Binder variants against a Yersiniaceae TRAM domain-containing protein

The target is a TRAM domain-containing protein from Yersiniaceae.

Target sequence: MDEALFERALTLLTPAPQSGDRVLLVTVPTGTPPESHQLVVRITGLNAGHYVGEVVETDVIEPPAQPGKYRPGEEVIFLREHVQGRVG

Starting binder: SNREELDNLIEKIREILKGTEFKKYAEEIQKKTKAMEGKVLSKAYLKLFKISQMIVRMARLDPEDPKDKKKIEQYKEKIRKLIDEILEIVNQ

A model of the two together, with the target as the first chain:
Amino acid sequence: MDEALFERALTLLTPAPQSGDRVLLVTVPTGTPPESHQLVVRITGLNAGHYVGEVVETDVIEPPAQPGKYRPGEEVIFLREHVQGRVG
Amino acid sequence: SNREELDNLIEKIREILKGTEFKKYAEEIQKKTKAMEGKVLSKAYLKLFKISQMIVRMARLDPEDPKDKKKIEQYKEKIRKLIDEILEIVNQ
Repeated sequence: MDEALFERALTLLTPAPQSGDRVLLVTVPTGTPPESHQLVVRITGLNAGHYVGEVVETDVIEPPAQPGKYRPGEEVIFLREHVQGRVG
Repeated sequence: SNREELDNLIEKIREILKGTEFKKYAEEIQKKTKAMEGKVLSKAYLKLFKISQMIVRMARLDPEDPKDKKKIEQYKEKIRKLIDEILEIVNQ
């Protein structure tokens, strides 16, 4: 499949996130210069073993990046092990 | 629960901060976030998580390499600003 777009978390989030949860993802640094984003994503469902979610909020981690390619309202697909944490 | 998960993550970030020059802020932040709830806690948490990511990235740099040394100082400045923002949020 495609290269991983998201960093793996150090530990697997338990219990597993559910639809409706807001979760935190971190994108793998990419580009020239490399950019990395912190995303708050609302889970909208599961699709063939992957989470599907809508980006709610973005922030740039890697200085000095301009706003990256992720915008609120965009759909992302990720794995449980990409979930860095649950945000209330 | 969401509160329990936030508390666990804040504790993890506190441990990371204790290993850095920012250790004096770790106890203050944890103490004040225990009294917080809702959206205010979530805002502080997101900034704390960003700090933790910057600390992890600094740990991958070589402090003896001049380019990495400069990047480390840039991360430290951003972390100080984020800490100020967190303290502003928690002292409302």

All structures and binding effects described here come from prediction, not measurement.

1. Q: What do L46H, F49R and R57T do in binder helix 3? L46 touches target Q38, V40 and V87; F49 covers target L24, V26, Q38 and Q84; R57 meets target S36, I61 and E62. A: The design comes out behind the start, our baseline, in the prediction. No reliable complex emerges, perhaps because polar groups now face a largely nonpolar patch.

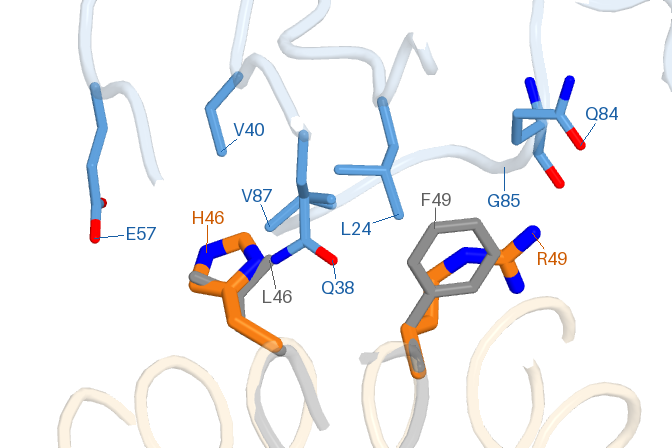
F49R and L46H overlaid on the baseline pose near target L24, Q38 and V40, with old side chains gray, new ones orange and target residues blue. Dashes in these pictures mark polar contacts in a single prediction; the discussion ignores those that don't recur across predictions.

2. Q: Binder Q53 rests on target V26 and I61, while R57 hydrogen-bonds to target S36 and salt-bridges E62. How do Q53L and R57L fare? A: Predicted affinity decreases. The binder's placement becomes uncertain; losing arginine's polar bonds may contribute, though neither mutation is tested alone.

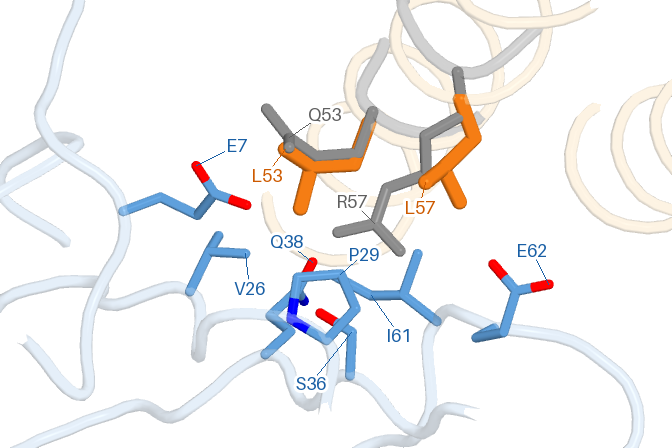
Q53L and R57L overlaid on the baseline pose near target V26, S36, I61 and E62.

3. Q: What about F49W alone, enlarging the ring that lies against target L24, V26, Q38 and Q84? A: It is disfavored by the calculation. No dependable binding mode appears, possibly because tryptophan needs more room than this surface allows.

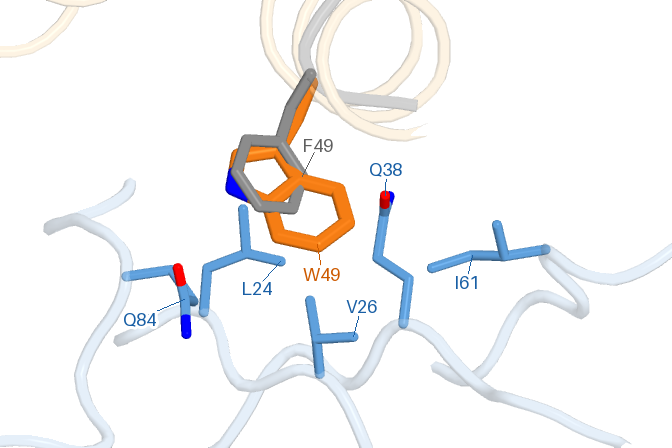
F49W overlaid on the baseline pose near target L24, V26 and Q38.

4. Q: In binder helix 1, E5 leans on target R86 and forms a salt bridge with it. What does E5D do? A: It is predicted to be tolerated, without gain, so the baseline stays. The shorter acid keeps the bridge, which may be enough.

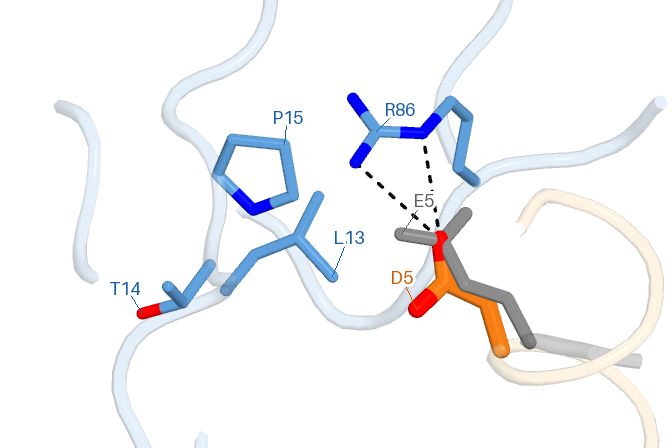
E5D beside target R86.

5. Q: Binder K12, also in helix 1, has no lasting target contact. What follows from K12I? A: Predicted affinity increases greatly, and this becomes the baseline. I12 makes no steady contact either, but binder E27 and Q30 now reach target L10, and binder E37 meets target R86. A nonpolar side chain here may settle the helices differently, an indirect effect.

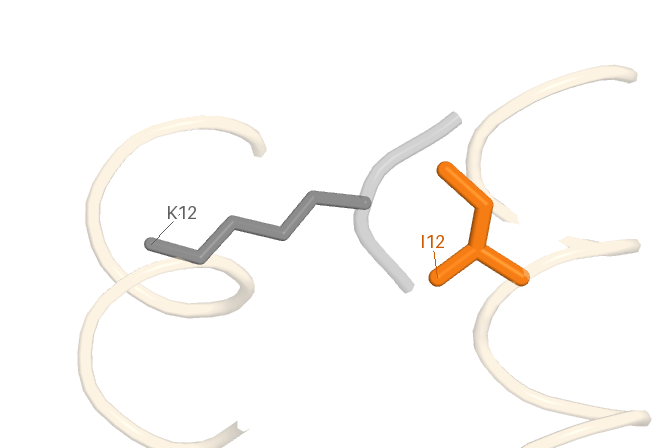
K12I, with the previous binder overlaid on the new pose.

6. Q: How do I12L and F49G fare together? Binder I12 lies off the interface, whereas F49 contacts target L24, V26, Q38 and Q84. A: The design comes out far ahead in the prediction, and both mutations are kept. G49 only grazes target Q38, while binder Q30 gains hydrogen bonds to the backbone of target L10 and T11. Removing the ring may let the binder seat better, consistent with the tryptophan result, but I12L could share the credit.

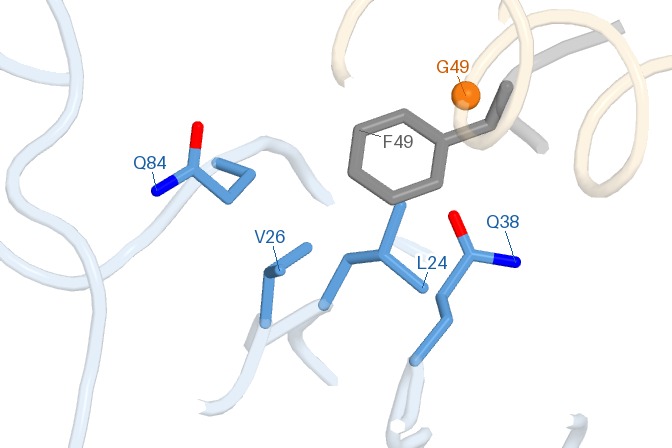
F49G near target L24, V26, Q38 and Q84.

7. Q: What happens with K34N, S42K and K78R? Binder K34 (helix 2) bonds to target T11 and touches Q84 and G85; S42 (helix 3) brushes target V87; K78 (helix 4) pairs with target E62. A: The design is predicted to bind far worse. K42 gains a salt bridge to target E57 and R78 retains its acidic partner, but N34 has no steady contact. Binder E27 and Q30 also lose contacts with target T11 and L10, suggesting that helix 2 loosens.

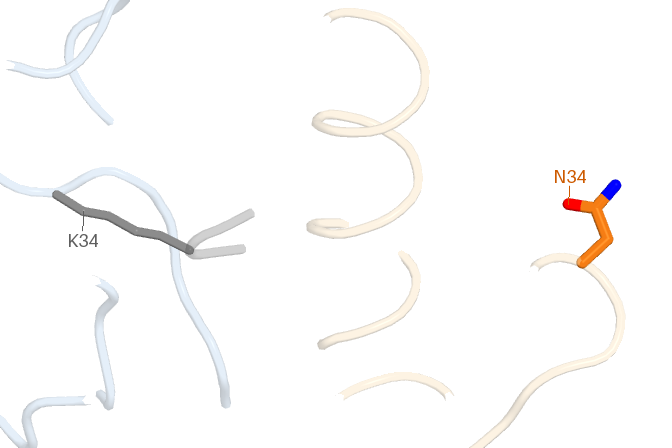
K34N, with the previous binder overlaid on the new pose.

8. Q: Suppose K34N and S42K, replacing those same contacts, come with L41P, at a binder loop position with no steady target partner. What then? A: The combination is predicted to be advantageous and becomes the baseline. N34 now bonds to the backbone of target Q84, and K42 again bridges to target E57. Proline may shape the loop helpfully, but this design also lacks K78R, so the reversal has no isolated cause.

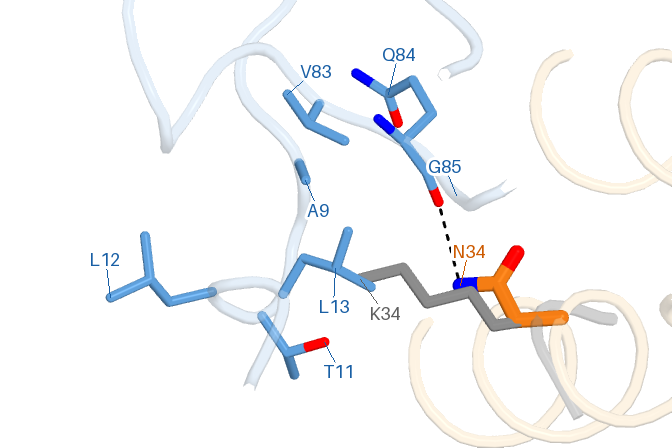
K34N near target T11, Q84 and G85.

9. Q: Binder L46 nestles against target L24, Q38 and V40, while I83 in helix 4 makes no lasting contact. What do L46K and I83L bring? A: Predicted affinity decreases. K46 keeps a backbone hydrogen bond to target Q38 and adds a salt bridge to E57, but loses leucine's packing. The charge pair probably cannot repay that loss, though I83L may also matter.

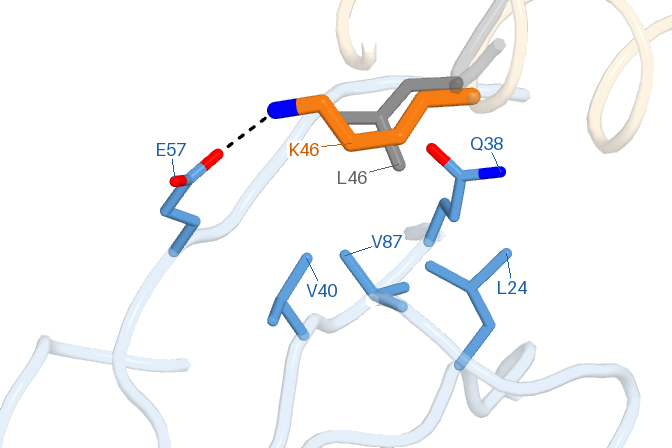
L46K among target L24, Q38, V40 and E57.

10. Q: And L46F with Q53L, where the old leucine fills that same patch and the glutamine touches target V26 and I61? A: The pair is strongly disfavored by the calculation. There is no trustworthy pose to read contacts from. The ring may be too bulky, or Q53L, also present in design 2, may be responsible.

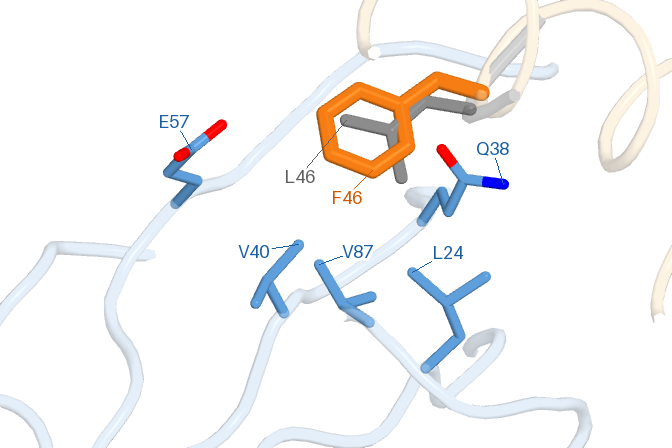
L46F near target L24, Q38 and V40.

11. Q: Binder Q30 in helix 2 lies against target L10 and hydrogen-bonds to its backbone and to Q84. What is the effect of Q30L? A: Predicted affinity is about unchanged, and the baseline keeps glutamine. L30 still touches target L10, suggesting that the hydrogen bonds offer little net advantage over nonpolar contact.

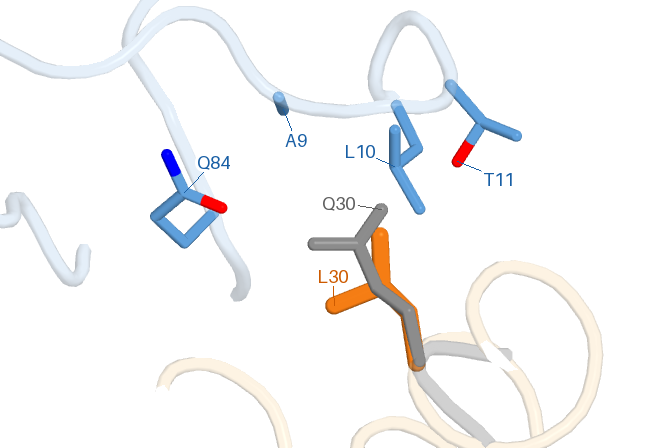
Q30L beside target L10 and Q84.

12. Q: What do E27D, G49S and Y75R do? Binder E27 (helix 2) touches target T11, G49 skims target Q38, and Y75 (helix 4) rests on and bonds to target E62. A: This design falls far behind in the prediction. S49 bonds to target Q38 and R75 pairs with target E62, but D27 scarcely reaches target L10. Binder Q30, Y45 and V56 also lose contacts, so the new bonds may come at the expense of overall fit.

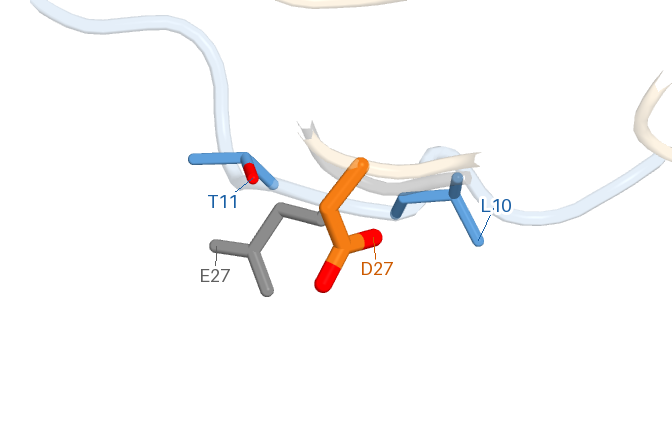
E27D beside target L10 and T11.

13. Q: Binder K42 salt-bridges target E57 and touches V87, while sitting near the target's like-charged R22. How does K42F fare? A: It is predicted to be very damaging. Phenylalanine keeps only the V87 contact, so the salt bridge appears to outweigh any repulsion from R22.

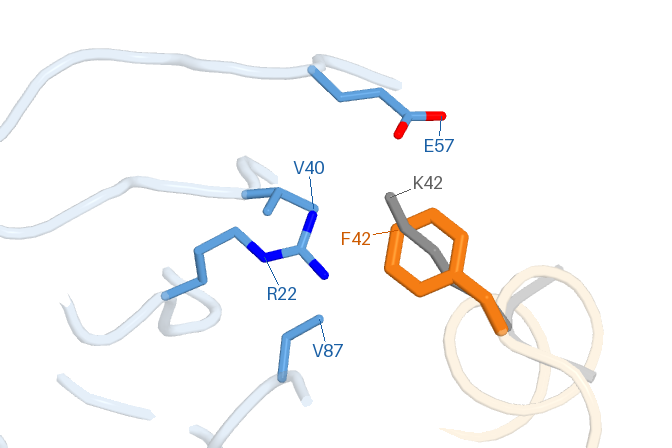
K42F among target R22, E57 and V87.

14. Q: Binder K50 pairs with target D59, bonds to the V60 backbone and touches I61; binder Q53 meets target V26 and I61. What follows from K50I and Q53Y? A: Predicted affinity decreases sharply. I50 lies against target Q38 and I61, and Y53 adds a hydrogen bond to target E7, which loses its bridge to binder R57. Removing lysine's polar bonds, disturbing R57, or both could explain the result.

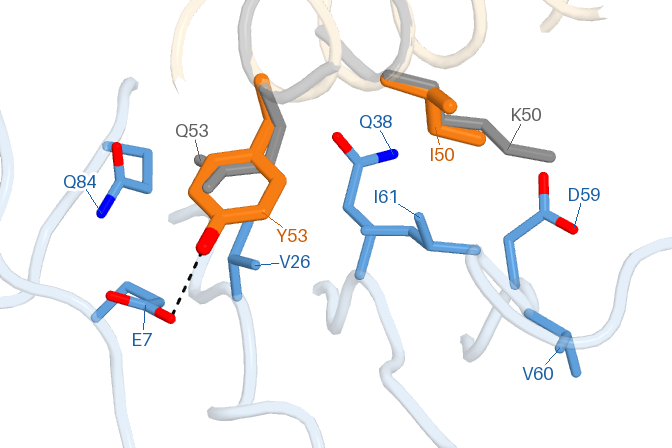
K50I and Q53Y near target E7, V26, D59 and I61.

15. Q: What about Q30F with R57T? Binder Q30 engages target L10 and Q84; R57 bridges target E7 and E62, bonds to S36 and the T27 backbone, and touches P29. A: The design is predicted to bind much worse. F30 spreads over target A9, L10, T11 and Q84, but T57 hardly reaches target E62. Since position 30 tolerates leucine, losing arginine's network is the likelier cause.

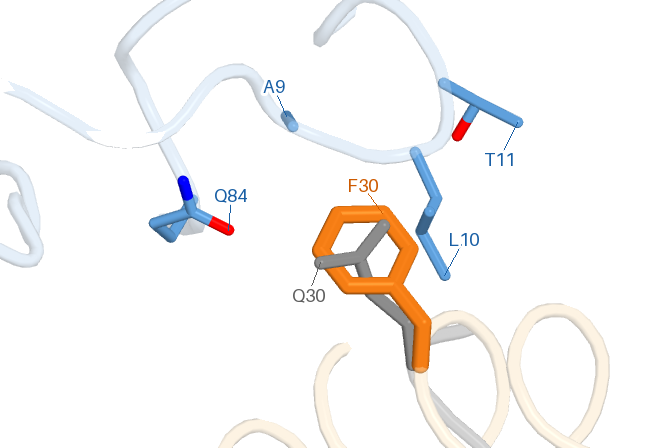
Q30F near target A9, L10, T11 and Q84.

16. Q: How do Q30H, Y45W and M54K fare? Binder Q30 meets target L10 and Q84; in helix 3, Y45 covers target L24, R86 and V87 and bonds to the R86 backbone, while M54 grazes target I61. A: The calculation strongly disfavors them. H30 bonds to target T11 and K54 to the target I61 backbone; W45 keeps its packing but lacks tyrosine's hydrogen bond. That loss may matter, but the contacts do not clearly explain so large a drop.

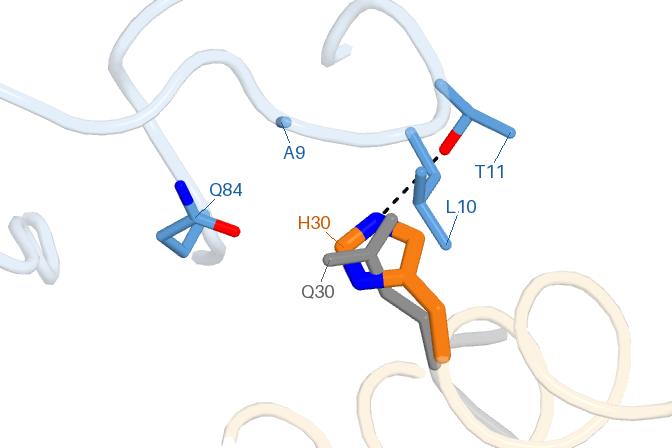
Q30H near target L10, T11 and Q84.

Design 8 is the best overall, far ahead of the start in the prediction and with a confidently modelled interface. Relative to the start, it carries K12L, K34N, L41P, S42K and F49G.

Final binder: SNREELDNLIELIREILKGTEFKKYAEEIQKKTNAMEGKVPKKAYLKLGKISQMIVRMARLDPEDPKDKKKIEQYKEKIRKLIDEILEIVNQ

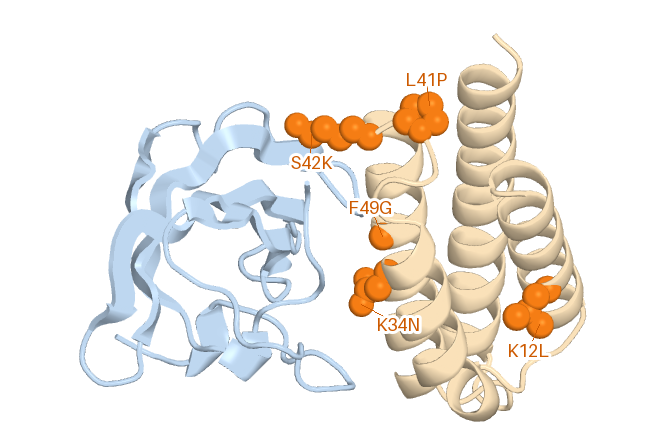
The final complex, with the target pale blue, the binder pale orange and side chains that differ from the start as orange spheres.

The predictions favor an interface carried by binder helix 3. Y45 and L46 cover the target's nonpolar patch of L24, V40 and V87, and Q53 lies on target V26 and I61. Long, positive side chains meet the surrounding acids: K42 with target E57, K50 with target D59, and R57 with target E7 and E62. Binder helix 2 adds contact at target L10, T11 and Q84, with glutamine or leucine serving at position 30, while binder Y75 and K78 engage target E62. A nonpolar residue is favored at binder position 12, and glycine at 49 and proline at 41 belong to favored combinations.

The calculations argue against tryptophan at binder position 49 and phenylalanine at 42. Designs that replace Y45, L46, K50, Q53 or R57 also come out behind, even when they gain contacts, although that evidence comes only from combined mutations.